Variants of a minibinder against a thioredoxin-like ferredoxin

The target is a thioredoxin-like [2Fe-2S] ferredoxin from the Terrabacteria group.

Target sequence: MKVTVCIGSSCHLKGSRQVVEQLQYLIAEEKLGDKIKLGGTFCMGKCQQGVCVTVDDVFYSVTPETVGEFFEKEIKQKV

Starting binder: GPNLEFYFKEDEEKYKKEMKIVRDVFAKYGYEDEFERSFKKFIKVYKKMKKEDSSEDSNELFRLWMEMLKKMELIFKENAN

Predicted structure:
């Protein structure tokens, strides 16, 4: 499973650092590091919609406030 | 954080565009020397990562990039009305 977070300057102002840090923590806590490849990229072309995240090329709009629920629903249950 | 591997998916055009945005903010408020110091660290690791494709270099790039963006944000907050 590949999870990619937009870390460009626009998404940074919307909290992409916090999203990456929370995902890193959750992947480690759930011991999914061998199953999930977490990465970052610049511009996804949709930075207006919040912090852009893809899971196996499927796009999601995530915030630091919703990333926990997002991880559970779209990453942990599907890994 | 932990020893989690982090990949850095970039092409040269996107990275140059983002780096120009950051450079322009630093330059606008008189922090060009600080940008150049940060950029030299980043580009050195970026070139090494492209050559060796190591997860340790990718994690270092992420850390350096976040540091540059944090500095940019602080500069902008201090000088924006």
């Amino acid at each position: 499973m590949k999870v990619t977070v937009c870390i460009g300057s626009s998404c940074h102002l919307k909290g992409s650092r916090q999203v990456v840090e929370q995902l890193q923590y959750l992947i480690a806590e759930e011991k999914l590091g061998d199953k999930i490849k977490l990465g970052g990229t610049f511009c996804m072309g949709k930075c207006q919609q919040g912090v852009c995240v893809t899971v196996d090329d499927v796009f999601y709009s995530v915030t630091p406030e919703t990333v926990g629920e997002f991880f559970e629903k779209e990453i942990k249950q599907k890994v | 954080g932990p020893n989690l591997e982090f990949y850095f998916k970039e092409d040269e055009e996107k990275y140059k565009k983002e780096m120009k945005i950051v450079r322009d903010v630093f330059a606008k408020y008189g922090y060009e020397d600080e940008f150049e110091r940060s950029f030299k660290k980043f580009i050195k690791v970026y070139k090494k990562m492209k050559k060796e494709d190591s997860s340790e270099d990718s994690n270092e790039l992420f850390r350096l990039w976040m540091e540059m963006l944090k500095k940019m944000e602080l500069i902008f907050k201090e000088n924006a009305n």

Every structure and binding outcome here is predicted by computation, and none is measured.

1. The first mutant carries Phe8→Tyr and Glu10→Ala in the binder's N-terminal loop. Phe8 rests against target Ile7 and Phe42, while Glu10 hydrogen-bonds to target Thr41 and the Phe42 backbone. The prediction: no change in binding from the parent sequence, meaning the best design so far. Tyr8 only grazes target Ile7 and Ala10 makes no lasting contact, so the original interactions appear dispensable.

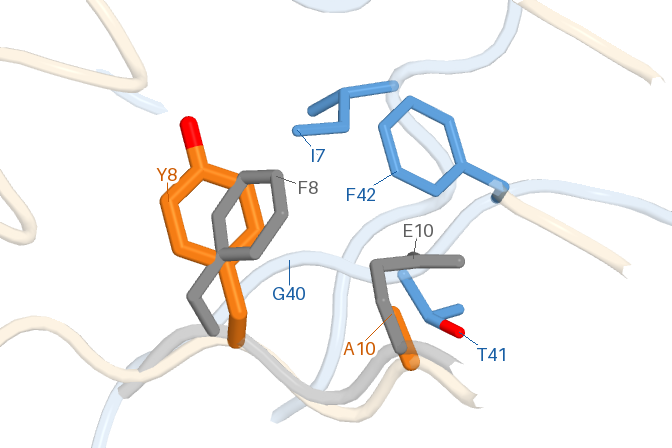
Phe8→Tyr and Glu10→Ala, with old side chains gray, new ones orange, and target Ile7, Gly40, Thr41 and Phe42 blue. Throughout, dashed lines are the polar contacts of just the one model drawn; the description keeps to bonds found in a majority of the models.

2. Lys14→Leu alters a first-helix residue lying against target Phe42, and Asp33→Lys a second-helix residue with no stable target contact. Placed in the parent sequence, they leave predicted binding where it was. Leu14 reaches target Cys43 and Met44 as well, without evident benefit.

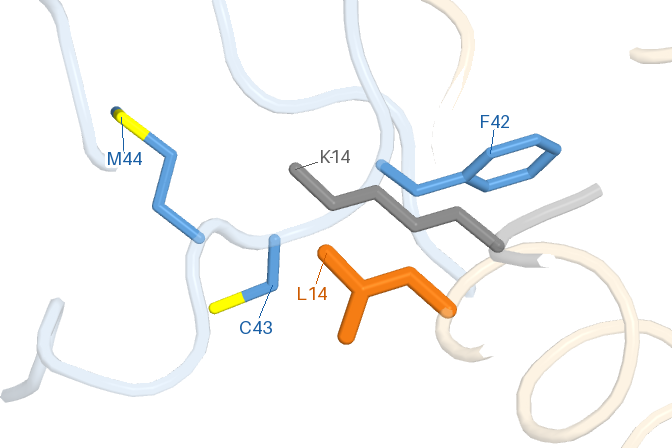
Lys14→Leu beside target Phe42, Cys43 and Met44.

3. Tyr7→Arg is paired with Tyr15→Thr. In the loop, Tyr7 hydrogen-bonds to target Thr4 and lies along strand residues Lys37 to Gly39; in the first helix, Tyr15 meets target Phe42. Compared with the parent sequence, the mutant gives equivalent predicted binding. Thr15 still meets Phe42, and Arg7 keeps the backbone hydrogen bonds to target Leu38 and Gly40 while losing the side-chain contacts, which seem to matter little.

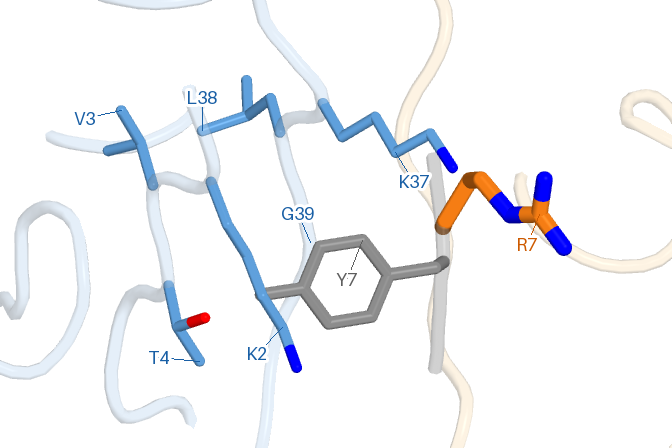
Tyr7→Arg beside target Thr4, Lys37, Leu38 and Gly39.

4. Glu10→Leu and Glu18→Ala remove two carboxylates. Glu10 engages target Thr41 and Phe42; Glu18, in the first helix, touches target Gly8 and Phe42 and hydrogen-bonds to both backbone and side chain of Ser9. Our calculations indicate that the pair disfavors complex formation. No reliable pose emerges. Since position 10 accepts other replacements, losing the bonds to Ser9 is the likelier cause, though neither mutation is tested alone.

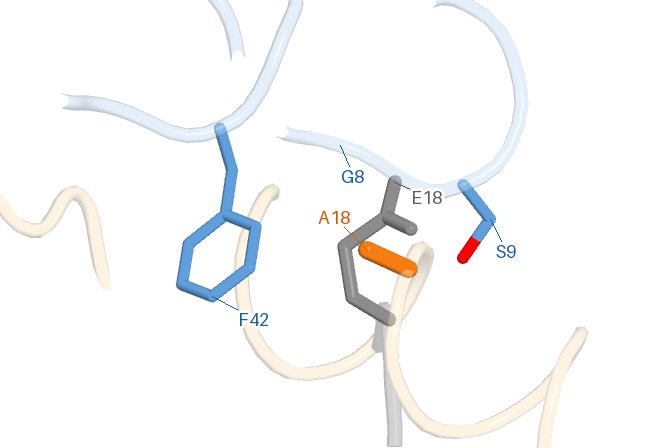
Glu18→Ala with target Gly8, Ser9 and Phe42.

5. Tyr7→Ser shortens the side chain lying along the target strand, and Glu10→Gln neutralizes the partner of target Thr41. The modelled result: no change in binding. Ser7 makes only glancing contact and Gln10 none that persists, but binder Glu5 now pairs its backbone with target Leu38. The loop apparently compensates by resettling.

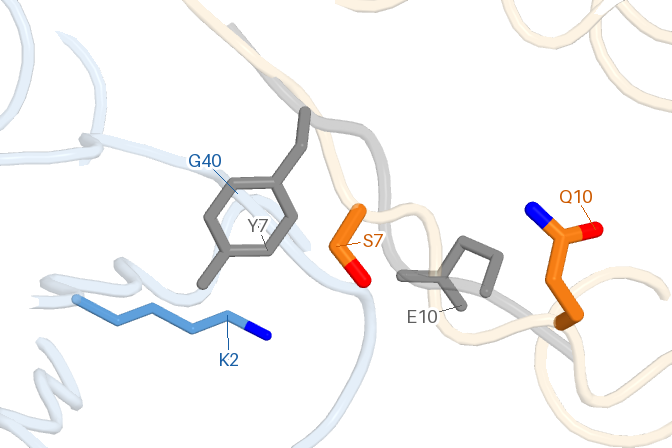
Tyr7→Ser and Glu10→Gln near target Lys2 and Gly40, with the old binder overlaid on the new pose.

6. Glu10→Val is combined with Lys70→Asp. Glu10 bonds to target Thr41 and Phe42, while Lys70, in the third helix, sits near the like charge of target Arg17. In the parent sequence, these mutations shift predicted binding favorably, and both are carried forward. Val10 lies against Phe42, and Asp70 forms a salt bridge with Arg17 and a hydrogen bond with target His12. Turning repulsion into attraction plausibly helps, although valine's nonpolar contact may share the credit.

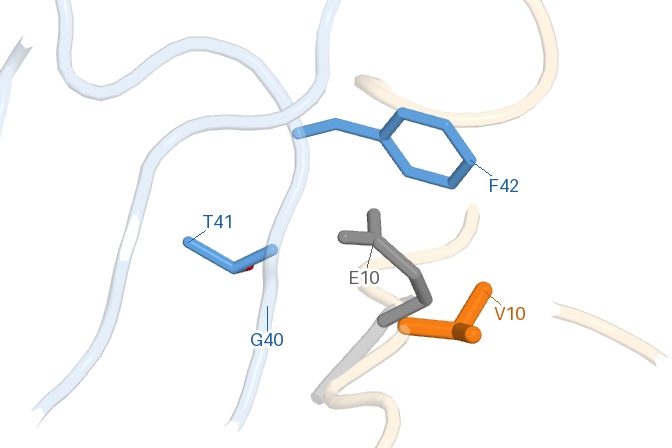
Glu10→Val beside target Gly40, Thr41 and Phe42.

7. Ile21→Thr changes a first-helix residue that brushes target Ser9. Trp65→Leu removes a third-helix ring that contacts target Ile7 and Phe42 and hydrogen-bonds to the Ile7 backbone. Against the parent sequence, they produce equivalent computed binding. Thr21 still brushes Ser9, and Leu65 keeps both nonpolar contacts. New packing on Ser9 by binder Glu18 and Met72 may offset the loss of the tryptophan's hydrogen bond and another between binder Glu73 and target His12.

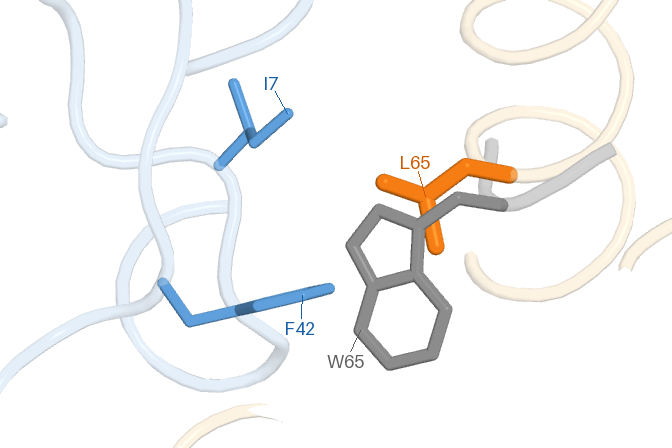
Trp65→Leu beside target Ile7 and Phe42.

8. Glu5→Pro falls in the loop, where Glu5 skims target Leu38, and Phe62→Tyr in the third helix, against target Ile7 and Val20. Our calculations indicate that the pair favors complex formation, and both join the parent sequence. The new residues keep much the same contacts. Elsewhere, binder Phe6 gains target Ile7 and binder Met72 gains target Ser9, while binder Tyr7 leaves target Thr4. Proline may stiffen the loop in a suitable shape, but its effect cannot be separated from the tyrosine's.

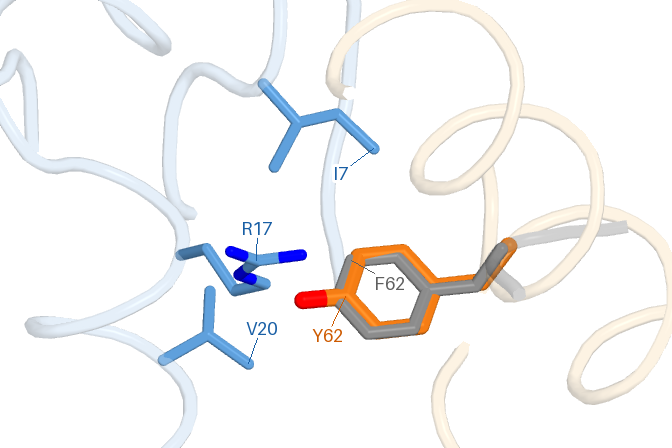
Phe62→Tyr among target Ile7, Arg17 and Val20.

9. Tyr7→Asp replaces a residue that now leans on target Lys37 and pairs its backbone with target Leu38 and Gly40. The prediction: no change in binding. Asp7 retains only the backbone bonds, again suggesting that this side chain contributes little.

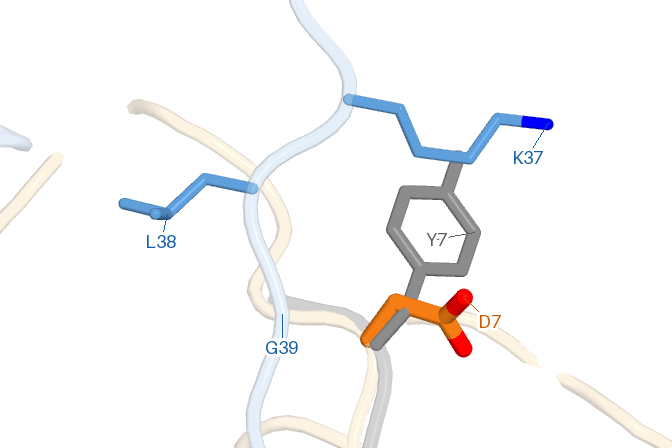
Tyr7→Asp beside target Lys37, Leu38 and Gly39.

10. Tyr7→Leu exchanges the same ring, next to target Lys37, for an aliphatic group. In the parent sequence, it leaves modelled binding where it was. Leu7 preserves the Lys37 contact and both backbone bonds yet fares like aspartate, so that packing seems to add little.

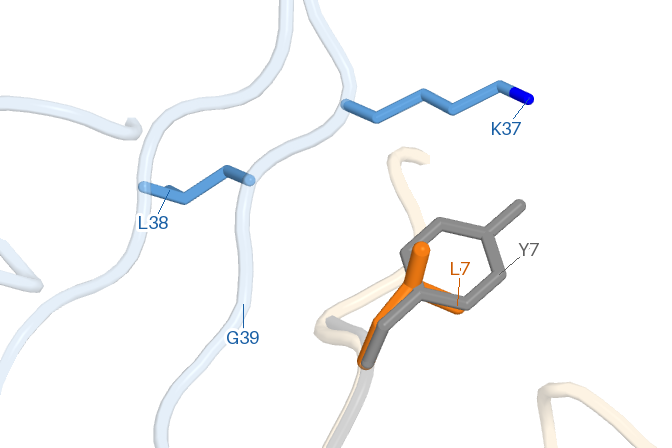
Tyr7→Leu beside target Lys37, Leu38 and Gly39.

11. Tyr15→Leu replaces the first-helix ring resting on target Phe42. Compared with the parent sequence, it produces tighter predicted binding and is retained. Leu15 still contacts Phe42, and binder Lys14 and Lys17 now reach target Met44, although binder Phe8 loses Phe42 and binder Lys9 loses its backbone bond to target Gly40. A medium-sized nonpolar side chain may seat the helix better than a ring, while offering more nonpolar surface than the threonine tried earlier.

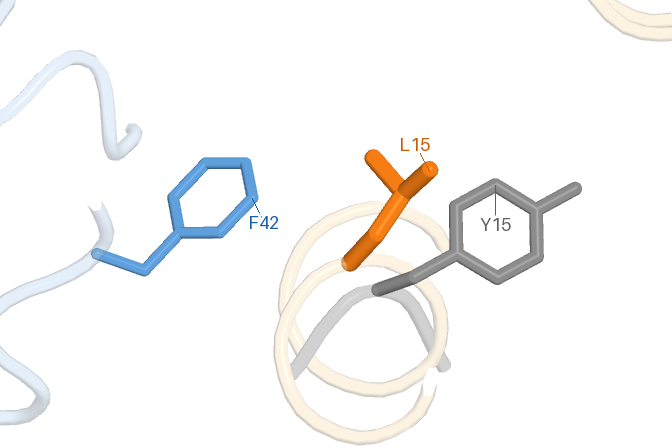
Tyr15→Leu against target Phe42.

12. Asp11→Tyr enlarges a loop residue at the fringe of target Phe42, and Lys14→His alters one spanning target Phe42 and Met44. The calculations indicate that this mutant disfavors complex formation. Tyr11 finds no stable partner, His14 keeps both, and binder Lys9 even gains hydrogen bonds to the target. The contacts do not explain the decline.

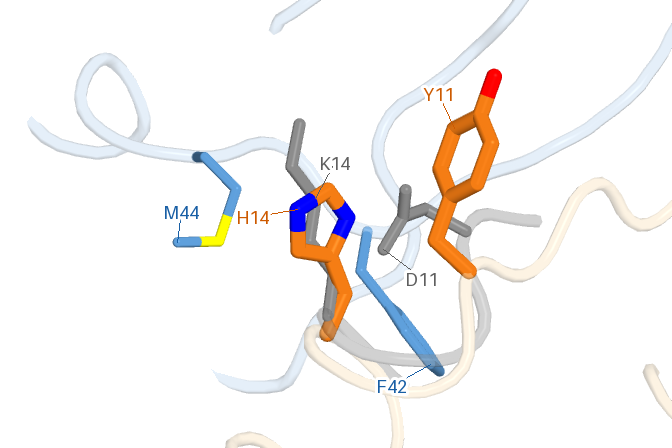
Lys14→His and Asp11→Tyr near target Phe42 and Met44.

13. Gly1→Ser accompanies Phe6→Tyr. Gly1 scarcely reaches target Ala28, whereas Phe6 nestles among target Ile7, Val20, Leu38, Gly39 and Gly40. The prediction: a far worse binder. Ser1 has no lasting contact, and Tyr6 makes only a backbone bond to Leu38. Binder Leu4 also leaves target Gln24 and Ile27, and binder Tyr7 loses its bond to Leu38. The nonpolar pocket probably cannot accommodate a hydroxyl, which is costly to bury unpaired, though a role for Ser1 is not excluded.

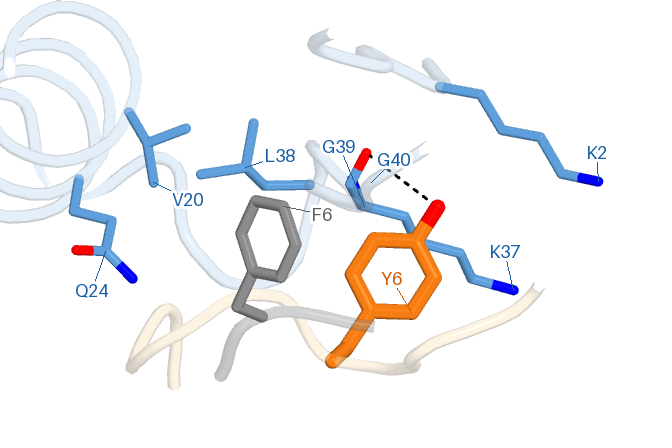
Phe6→Tyr with target Val20, Gln24 and Lys37 to Gly40.

14. Lys14→Arg and Leu15→Phe alter neighbors that both touch target Phe42, with Lys14 also on target Met44. Placed in the parent sequence, they shift computed binding unfavorably. These contacts persist, and Arg14 adds a hydrogen bond to the Phe42 backbone. The result fits a preference for leucine over a ring at position 15, although arginine may contribute.

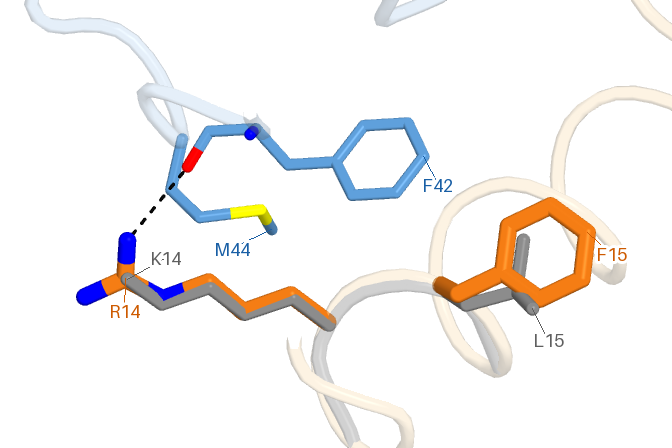
Lys14→Arg and Leu15→Phe beside target Phe42 and Met44.

15. Pro2→Asn changes a loop residue that grazes target Gln24 and Ala28, and Leu69→Lys a third-helix residue seated against target Ser9 and His12. Relative to the parent sequence, they produce much looser predicted binding. Asn2 grazes only Ala28. Lys69 keeps both partners and hydrogen-bonds to Ser9, but binder Asp70, Met72 and Glu73 lose their respective interactions with target His12, Ser9 and Leu13. A charge here may unsettle the helix's fit, though the mutation is not isolated.

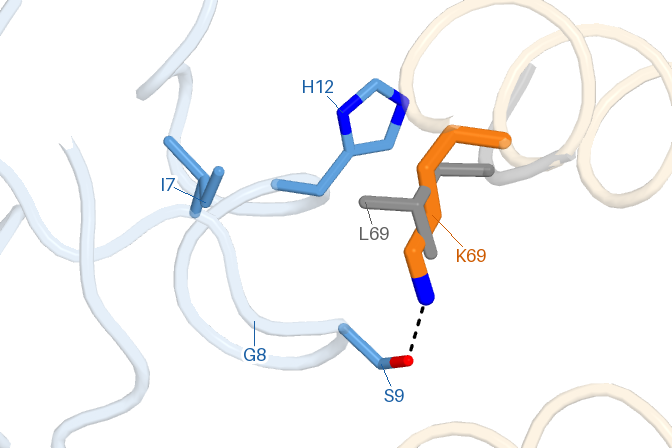
Leu69→Lys beside target Ile7, Gly8, Ser9 and His12.

16. Leu69→Phe alone replaces the same leucine against target Ser9 and His12. Our calculations indicate that it strongly disfavors complex formation. Phe69 keeps both partners and the loop regains some contacts, but binder Asp70 loses its bond to His12, and binder Lys14 and Lys17 leave target Met44. Together with the lysine mutant, this suggests a snug site that suits leucine better than a longer or bulkier side chain.

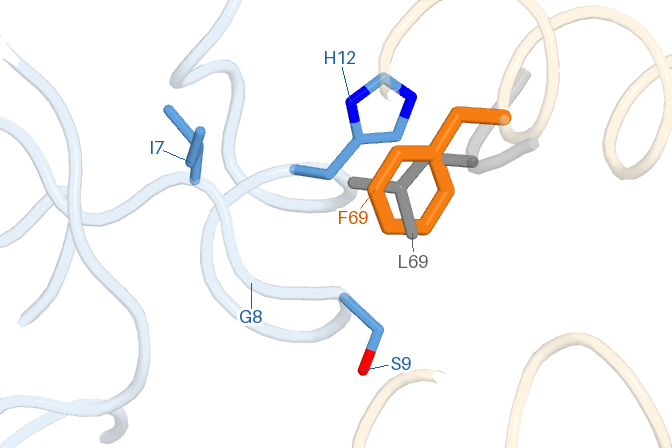
Leu69→Phe beside target Ile7, Gly8, Ser9 and His12.

The best design of the series combines Glu5→Pro, Glu10→Val, Tyr15→Leu, Phe62→Tyr and Lys70→Asp. It is predicted to bind far better than the starting binder, through a confidently modelled interface.

Final binder: GPNLPFYFKVDEEKLKKEMKIVRDVFAKYGYEDEFERSFKKFIKVYKKMKKEDSSEDSNELYRLWMEMLDKMELIFKENAN

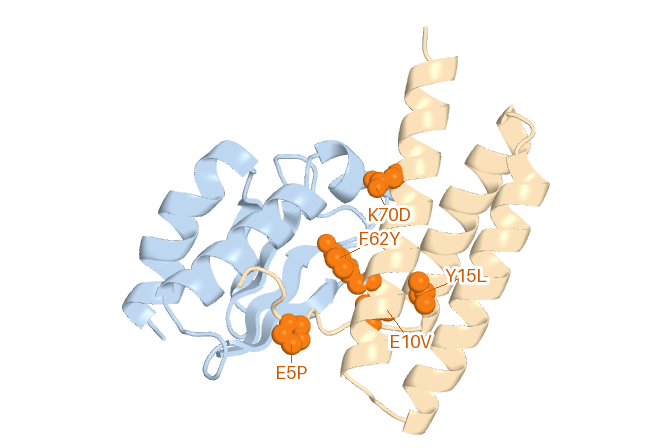
The final complex, with the target pale blue, the binder pale orange and side chains that differ from the start as orange spheres.

Against this target, the predictions favor a loop that pairs its backbone with the strand at target Leu38 and Gly40. Binder Phe6 fills the adjoining nonpolar pocket and Leu4 covers target Gln24 and Ile27, while the side chain at binder position 7 can vary widely. Around target Phe42 they favor moderate aliphatic groups, most clearly Leu15 and possibly Val10, with binder Glu18 hydrogen-bonding to target Ser9.

On the binder's third helix, the predictions favor leucine at 69 and aspartate at 70, facing target His12 and Arg17, and accept tryptophan or leucine at 65. Asp70 is supported only together with Val10, and Tyr62 only together with Pro5. They argue most directly against a ring at 69 or 15 and, from paired mutations, against lysine at 69, a hydroxyl on the ring at 6 and removal of the carboxylate at 18.